Interviewer: The target is the chitin-binding R&R domain of larval/pupal rigid cuticle protein 66 from Hyalophora cecropia: SDFSSFSYGVADPSTGDFKSQIESRLGDNVQGQYSLLESDGTQRTVDYAAGSEGFNAVVRKDPALIAAAPYIT

The starting design is a 77-residue minibinder: QRVRAKRYRKSDFPPDLALAMARIVAIVPADDDDDGPVTVTGTRDGNTLTFRFVGPRNYTATATLDDDDVEIKYRDN

Backbone model:
């Protein structure tokens, strides 16, 4: 199976557009996280996985802690 | 039961199915998930994606994929 991963982010204070995405794929199995900053200052986060058992996700509302967390530390 | 429907262009979604489903999930419960986490399961049958949202409120959303359109319908229970 092939492995791939990617990340994506927008941080635009002039428009208030803050969002991020990270995803890993191993063959047909995908897992990832998508988040965006809402207008009330909270962060909506979707943790998702997809594979032979179908698509599963958890949606939660977090404090505004932008996912700039160091991946390398 | 209340049915809501919105139409989107197919090009508004990424071609990766898992990412597209995650984007739909992020859009659908925007007003309702303030009360706690929502667990979602999704299935595909042909051109129809079905999502069950289970949390403070339970509801179902359906996305129908057409050549140029994605129609998302959801129902409060």
């Amino acid at each position: 199976s092939d492995f791939s991963s990617f990340s994506y982010g927008v941080a635009d204070p002039s428009t208030g557009d803050f969002k991020s995405q990270i995803e890993s794929r191993l063959g047909d199995n995908v897992q990832g996280q998508y988040s965006l900053l809402e207008s009330d200052g909270t962060q909506r986060t979707v943790d998702y996985a997809a594979g032979s058992e179908g698509f599963n996700a958890v949606v939660r509302k977090d404090p505004a802690l932008i996912a700039a967390a160091p991946y390398i530390t | 039961q209340r049915v809501r429907a919105k139409r989107y262009r197919k090009s508004d979604f990424p071609p990766d199915l898992a990412l597209a489903m995650a984007r739909i999930v992020a859009i659908v419960p925007a007003d309702d998930d303030d009360d706690g986490p929502v667990t979602v399961t999704g299935t595909r049958d042909g051109n129809t994606l079905t999502f069950r949202f289970v949390g403070p409120r339970n509801y179902t959303a359906t996305a129908t994929l057409d050549d140029d359109d994605v129609e998302i319908k959801y129902r409060d229970n």

What does the site look like?

Designer: It is a set of strands. The binder's first helix lies across target residues Y34, V46, Y48 and F55, while its second strand pairs through backbone hydrogen bonds with target F55, A57 and V59. Every structure and binding effect here is a computed prediction, not a measurement.

Interviewer: Each design is compared with the best so far, the baseline. What do binder edits A18S and V40A do?

Designer: Together they are predicted to destabilize the complex. In the helix, serine gives up A18's contact with target V30. In the strand, alanine keeps the backbone bond to target A57 but loses valine's packing there. Either loss could be responsible.

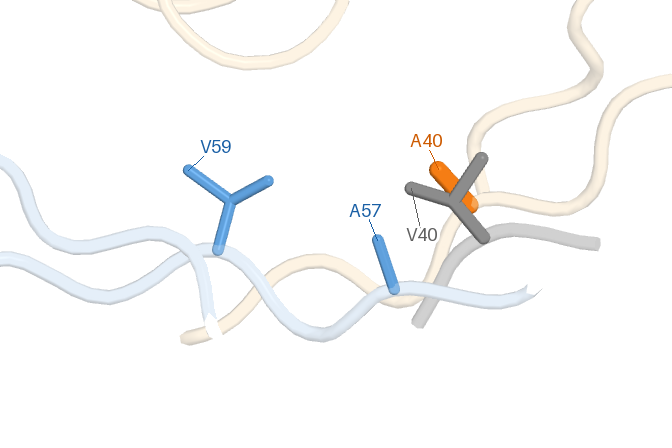
V40A beside target A57 and V59, with the old side chain gray, the new one orange and target residues blue. Only one of the repeated predictions is pictured each time, with dashes for its possible hydrogen bonds; the text follows the consensus of the predictions, so the two can differ.

Interviewer: And V38I, in the same strand?

Designer: The calculation is about indifferent, so the baseline stays. Both residues make the backbone bond to target V59, and isoleucine's extra carbon finds no new contact.

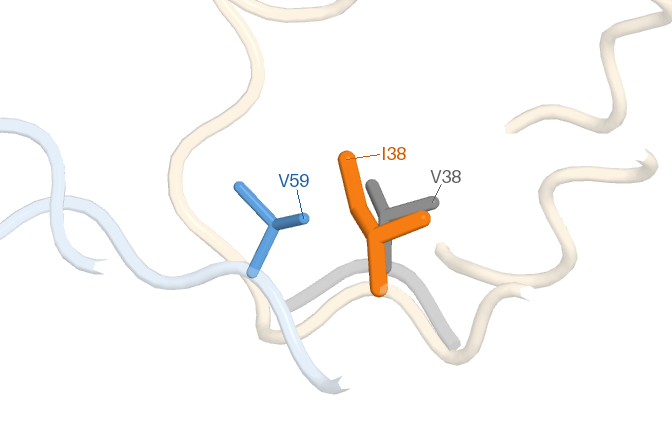
V38I beside target V59.

Interviewer: What about P29A, in the helix?

Designer: It is favored by the calculation and becomes the baseline. Proline touches target V59 and makes a backbone hydrogen bond to target R44; alanine rests against R44 instead. Binder A18, L19 and V25 gain contacts with target Y48, Y34 and V59, respectively, so removing the rigid ring may let the whole helix settle.

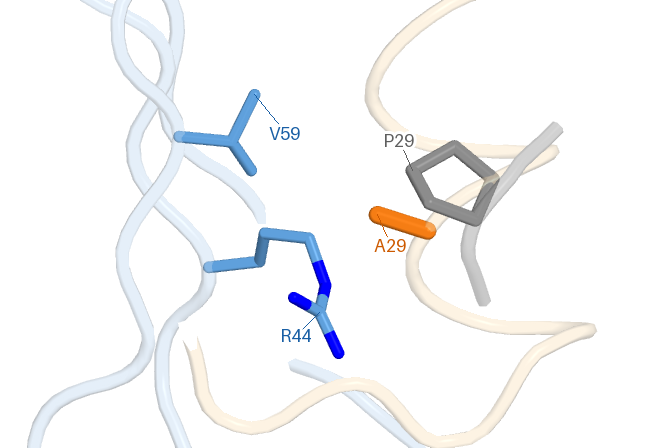
P29A with target R44 and V59.

Interviewer: How do the helix edits L19Q and A26W fare?

Designer: Predicted stability is about unchanged, and neither is kept. Glutamine trades contacts with target Q21 and Y34 for a hydrogen bond to target E23. Tryptophan reaches beyond target Y34 to L36, E38, R44 and V46. Other helix contacts slip, perhaps cancelling those gains.

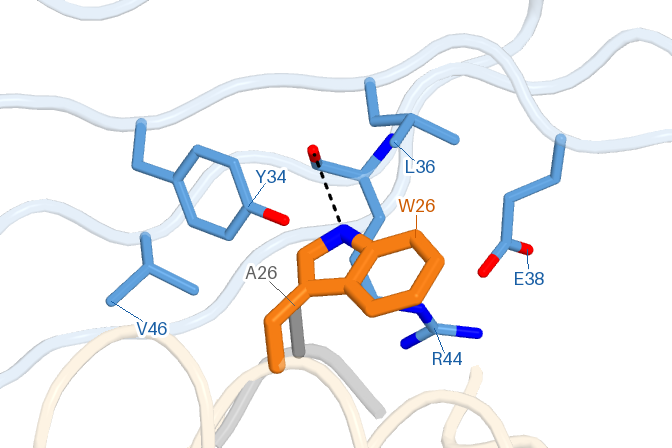
A26W among target Y34, L36, E38, R44 and V46.

Interviewer: What happens with T39V and F51M?

Designer: The calculation disfavors the pair. Position 39, in the second strand, only grazes target A57 and V58 either way. In the third strand, methionine loses F51's aromatic contact with target F55. That seems the likelier cause, though the edits are not separated.

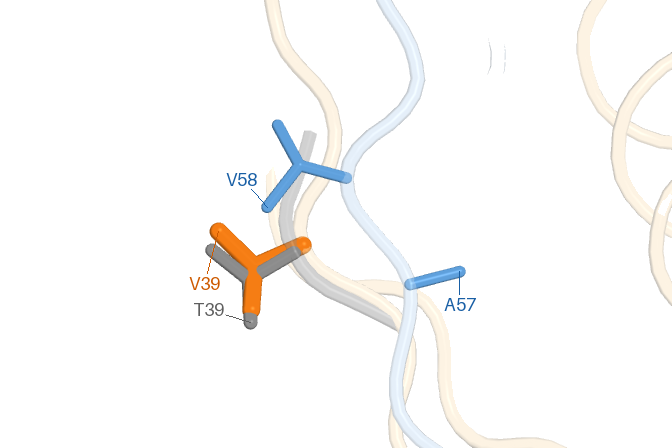
T39V near target A57 and V58.

Interviewer: And D16F with A22V?

Designer: This design is predicted to destabilize the complex. In the loop, phenylalanine gives up the salt bridge to target R25 and finds no lasting partner. In the helix, valine adds target Y34 and F55 to alanine's contacts, but binder A18, L19 and V25 each lose packing, possibly because the added bulk displaces the helix.

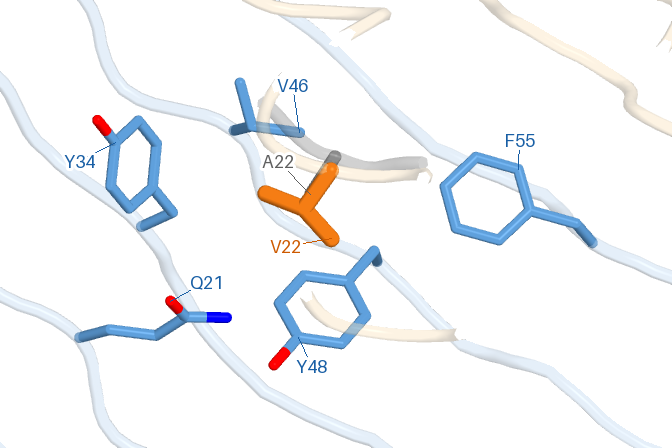
A22V among target Q21, Y34, V46, Y48 and F55.

Interviewer: What does A29V do?

Designer: It is neither favored nor disfavored, so alanine stays. Valine still touches target R44 and picks up target V59, which binder V25 loses. The tie suggests that the earlier gain here owes more to removing proline than to alanine itself.

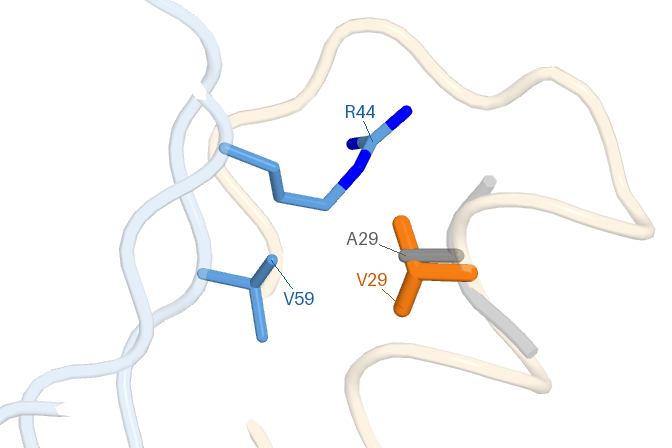
A29V with target R44 and V59.

Interviewer: What about A26W on its own?

Designer: The calculation slightly disfavors it. The large ring adds target L36 and V46 to the Y34 contact, but binder D16 loses its salt bridge and binder A18 leaves target Y48. Covering more surface locally appears to cost contacts farther along.

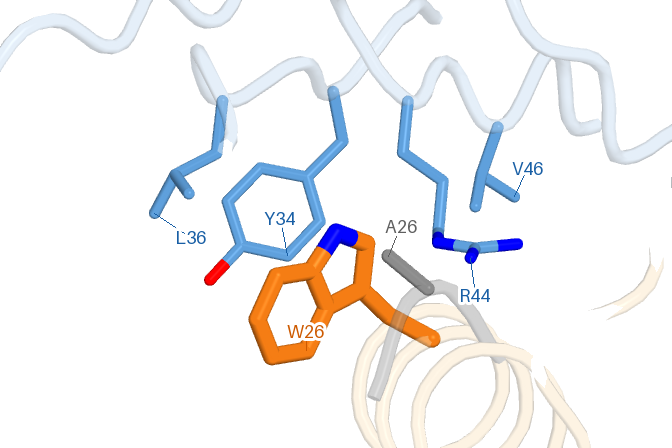
A26W with target Y34, L36, R44 and V46.

Interviewer: And M21V, also in the helix?

Designer: It is predicted to destabilize the complex. Valine still meets target F55, but binder D16, A18 and L19 lose contacts while A29 and A30 gain some. A short, branched side chain may seat the helix less well than flexible methionine.

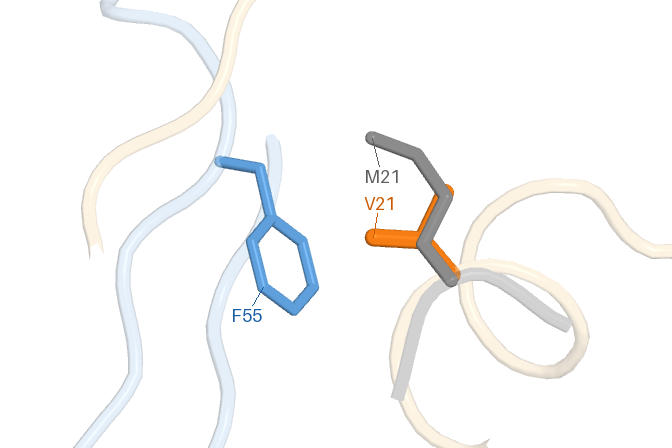
M21V beside target F55.

Interviewer: How does G42F fare, in the pairing strand?

Designer: It is strongly disfavored by the calculation. Glycine makes a backbone bond to target F55, whereas with phenylalanine the complex cannot be modelled reliably. The ring may be too large for this spot, but there are no contacts to confirm that.

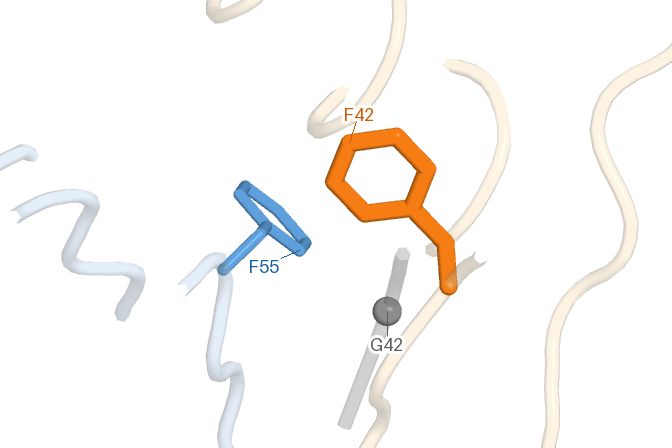
G42F with target F55.

Interviewer: What comes of L19S with V38T?

Designer: They are predicted to stabilize the complex, and both enter the baseline. Serine replaces leucine's packing against target F6, Q21 and Y34 with a hydrogen bond to target E23, and binder R23 now bonds to target Q21. Threonine keeps the backbone bond to target V59 and also nestles against it, as do binder A29 and F53. Either edit could carry the gain.

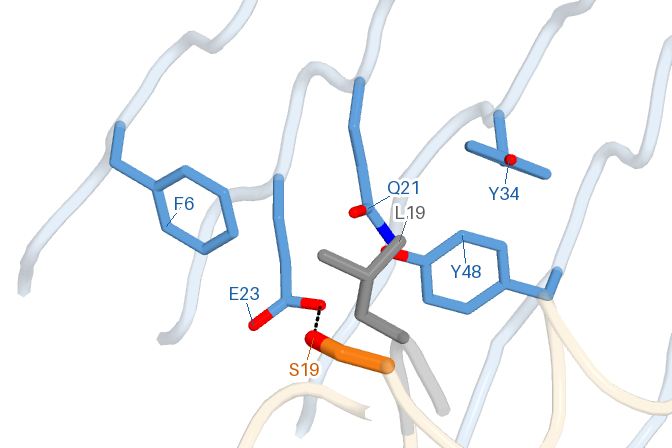
L19S among target F6, Q21, E23, Y34 and Y48.

Interviewer: And T41I?

Designer: Predicted stability hardly moves, and the edit is dropped. Either residue at this strand position only brushes target F55 and N56, so a greasier side chain probably has little to bury.

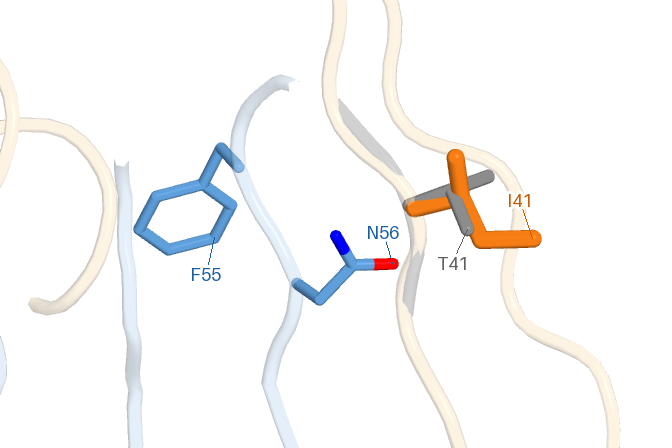
T41I near target F55 and N56.

Interviewer: What does M21Y do?

Designer: It is predicted to destabilize the complex slightly. Tyrosine lies against target F55 as methionine does, while the hydrogen bond to target Q21 passes from binder R23 to S19. Taken with valine's result, this suggests that a flexible, unbranched chain fits best.

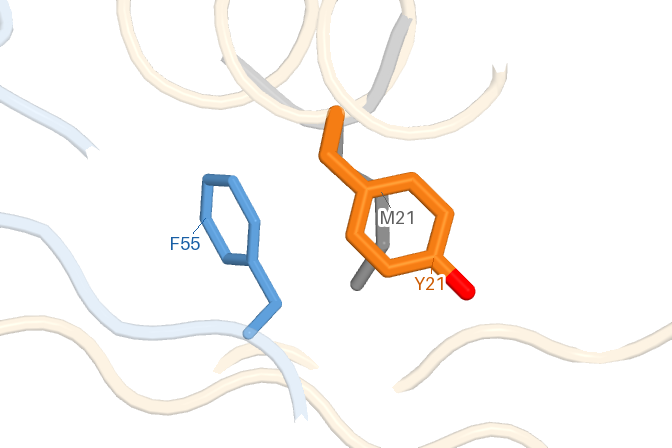
M21Y beside target F55.

Interviewer: What about P37W with T38V?

Designer: That pair is disfavored by the calculation. In the loop, tryptophan leans on target V58 and R60, which proline only skims. But position 38 stops packing against target V59, as do binder V25, A29 and F53. Losing that cluster may outweigh the new loop contacts.

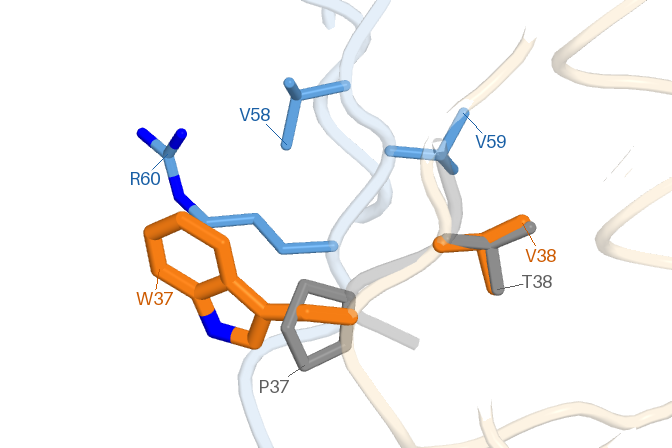
T38V and P37W with target V58, V59 and R60.

Interviewer: And T38A alone?

Designer: A slight destabilization is predicted. The backbone bond to target V59 survives, but the packing against it goes, and binder A18 leaves target V30. Threonine's side chain seems to make a modest contribution.

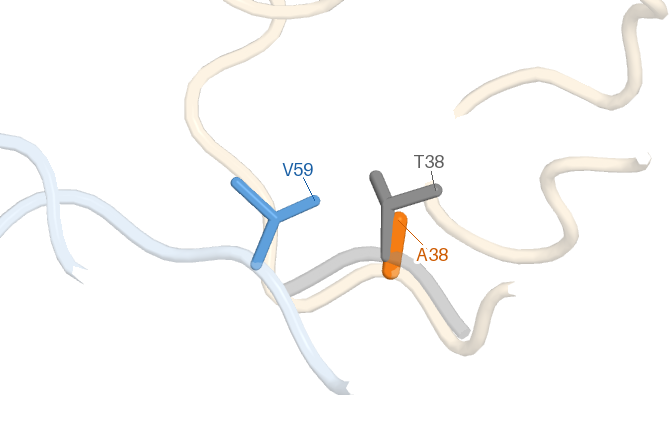
T38A beside target V59.

Interviewer: How do R23F and P37Y fare?

Designer: The calculation disfavors them. In the helix, phenylalanine keeps arginine's contact with target Y34 but cannot hydrogen-bond to target Q21. Tyrosine settles on target V58, while binder A29, T38 and F53 lose their packing on target V59. Both designs that replace P37 thin this cluster, hinting that proline helps position the strand.

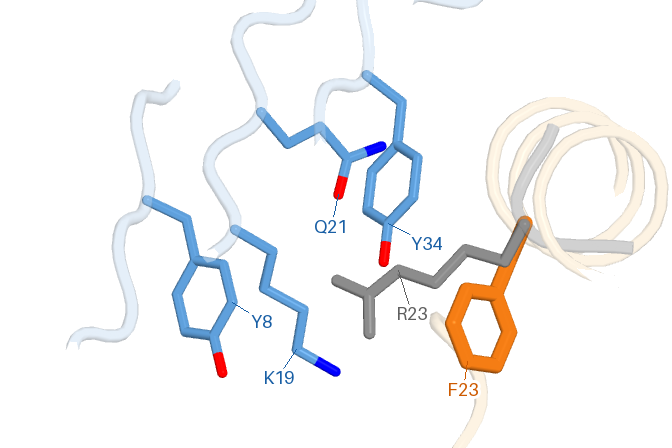
R23F among target Y8, K19, Q21 and Y34.

Interviewer: What happens with S19A and G42A?

Designer: This design is favored by the calculation and becomes the baseline. A19 exchanges serine's bond to target E23 for a backbone hydrogen bond to target Q21. A42 keeps the strand pairing with target F55 and adds packing against it, so a methyl group apparently fits where a ring does not. Neither edit can be credited alone.

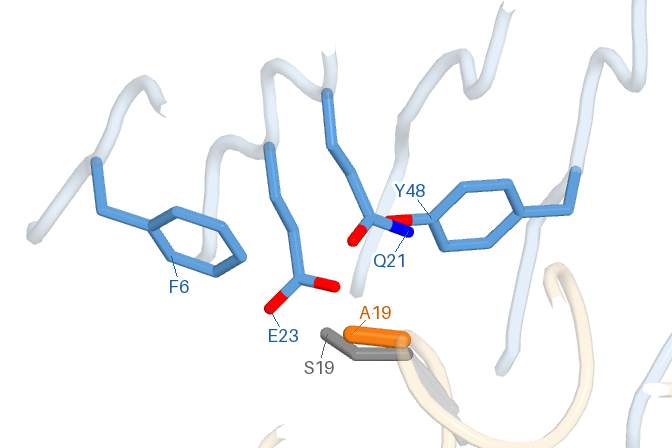
S19A with target F6, Q21, E23 and Y48.

Interviewer: And A19L with V40A?

Designer: They are predicted to destabilize the complex greatly. Leucine presses against target Q21, and the hydrogen bonds to that residue from binder positions 19 and 23 disappear. Alanine at 40 again loses the packing on target A57. Both designs containing V40A are disfavored, though each has a second edit.

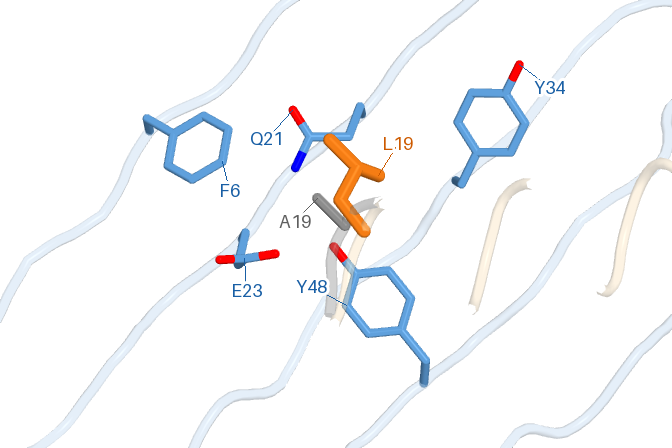
A19L among target F6, Q21, E23, Y34 and Y48.

Interviewer: What does A30N do, at the end of the helix?

Designer: The calculation has no real preference, so alanine stays. Asparagine reaches target E38, which alanine scarcely meets, and binder A29 gains a backbone bond to target R44. The contacts do not explain why this brings no gain.

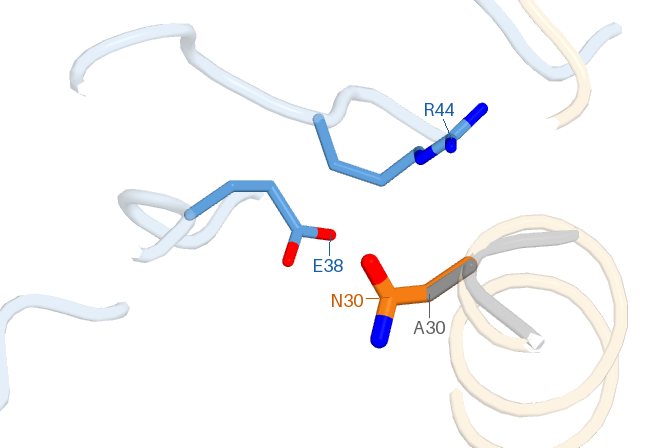
A30N near target E38 and R44.

Interviewer: Which design is best overall?

Designer: The one carrying L19A, P29A, V38T and G42A relative to the start: QRVRAKRYRKSDFPPDLAAAMARIVAIVAADDDDDGPTTVTATRDGNTLTFRFVGPRNYTATATLDDDDVEIKYRDN

The calculation favors it strongly over the starting design, with moderate confidence in the predicted interface.

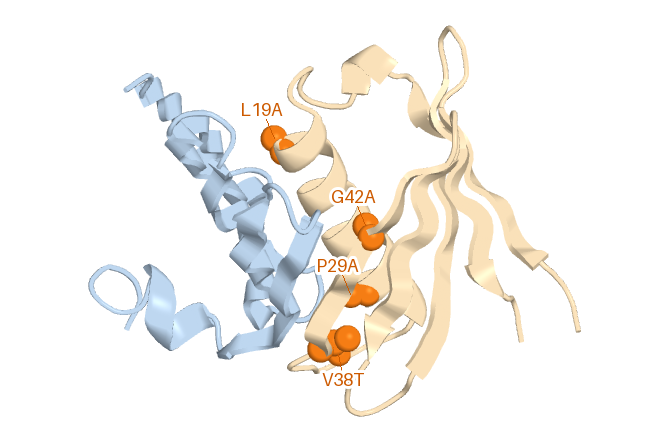
The final complex, with the target pale blue, the binder pale orange and side chains that differ from the start as orange spheres.

Interviewer: So what does this target want from a binder?

Designer: The predictions favor a paired strand with modest side chains: threonine at 38 against target V59, valine at 40 against target A57, and alanine at 42 against target F55.

In the helix, they favor alanine or valine over proline at 29, methionine at 21 against target F55, and alanine at 26, with V25 covering target V46, F55 and V59. Paired edits point less firmly to small residues at 18, 19 and 22, and to R23 bonding with target Q21. They also support keeping binder P37, the D16 salt bridge to target R25, and F51.

The main thing to avoid is bulk at 42, and probably leucine at 19 or aromatics at 37. In these models, a larger side chain often gains contacts of its own while the rest of the interface loses some.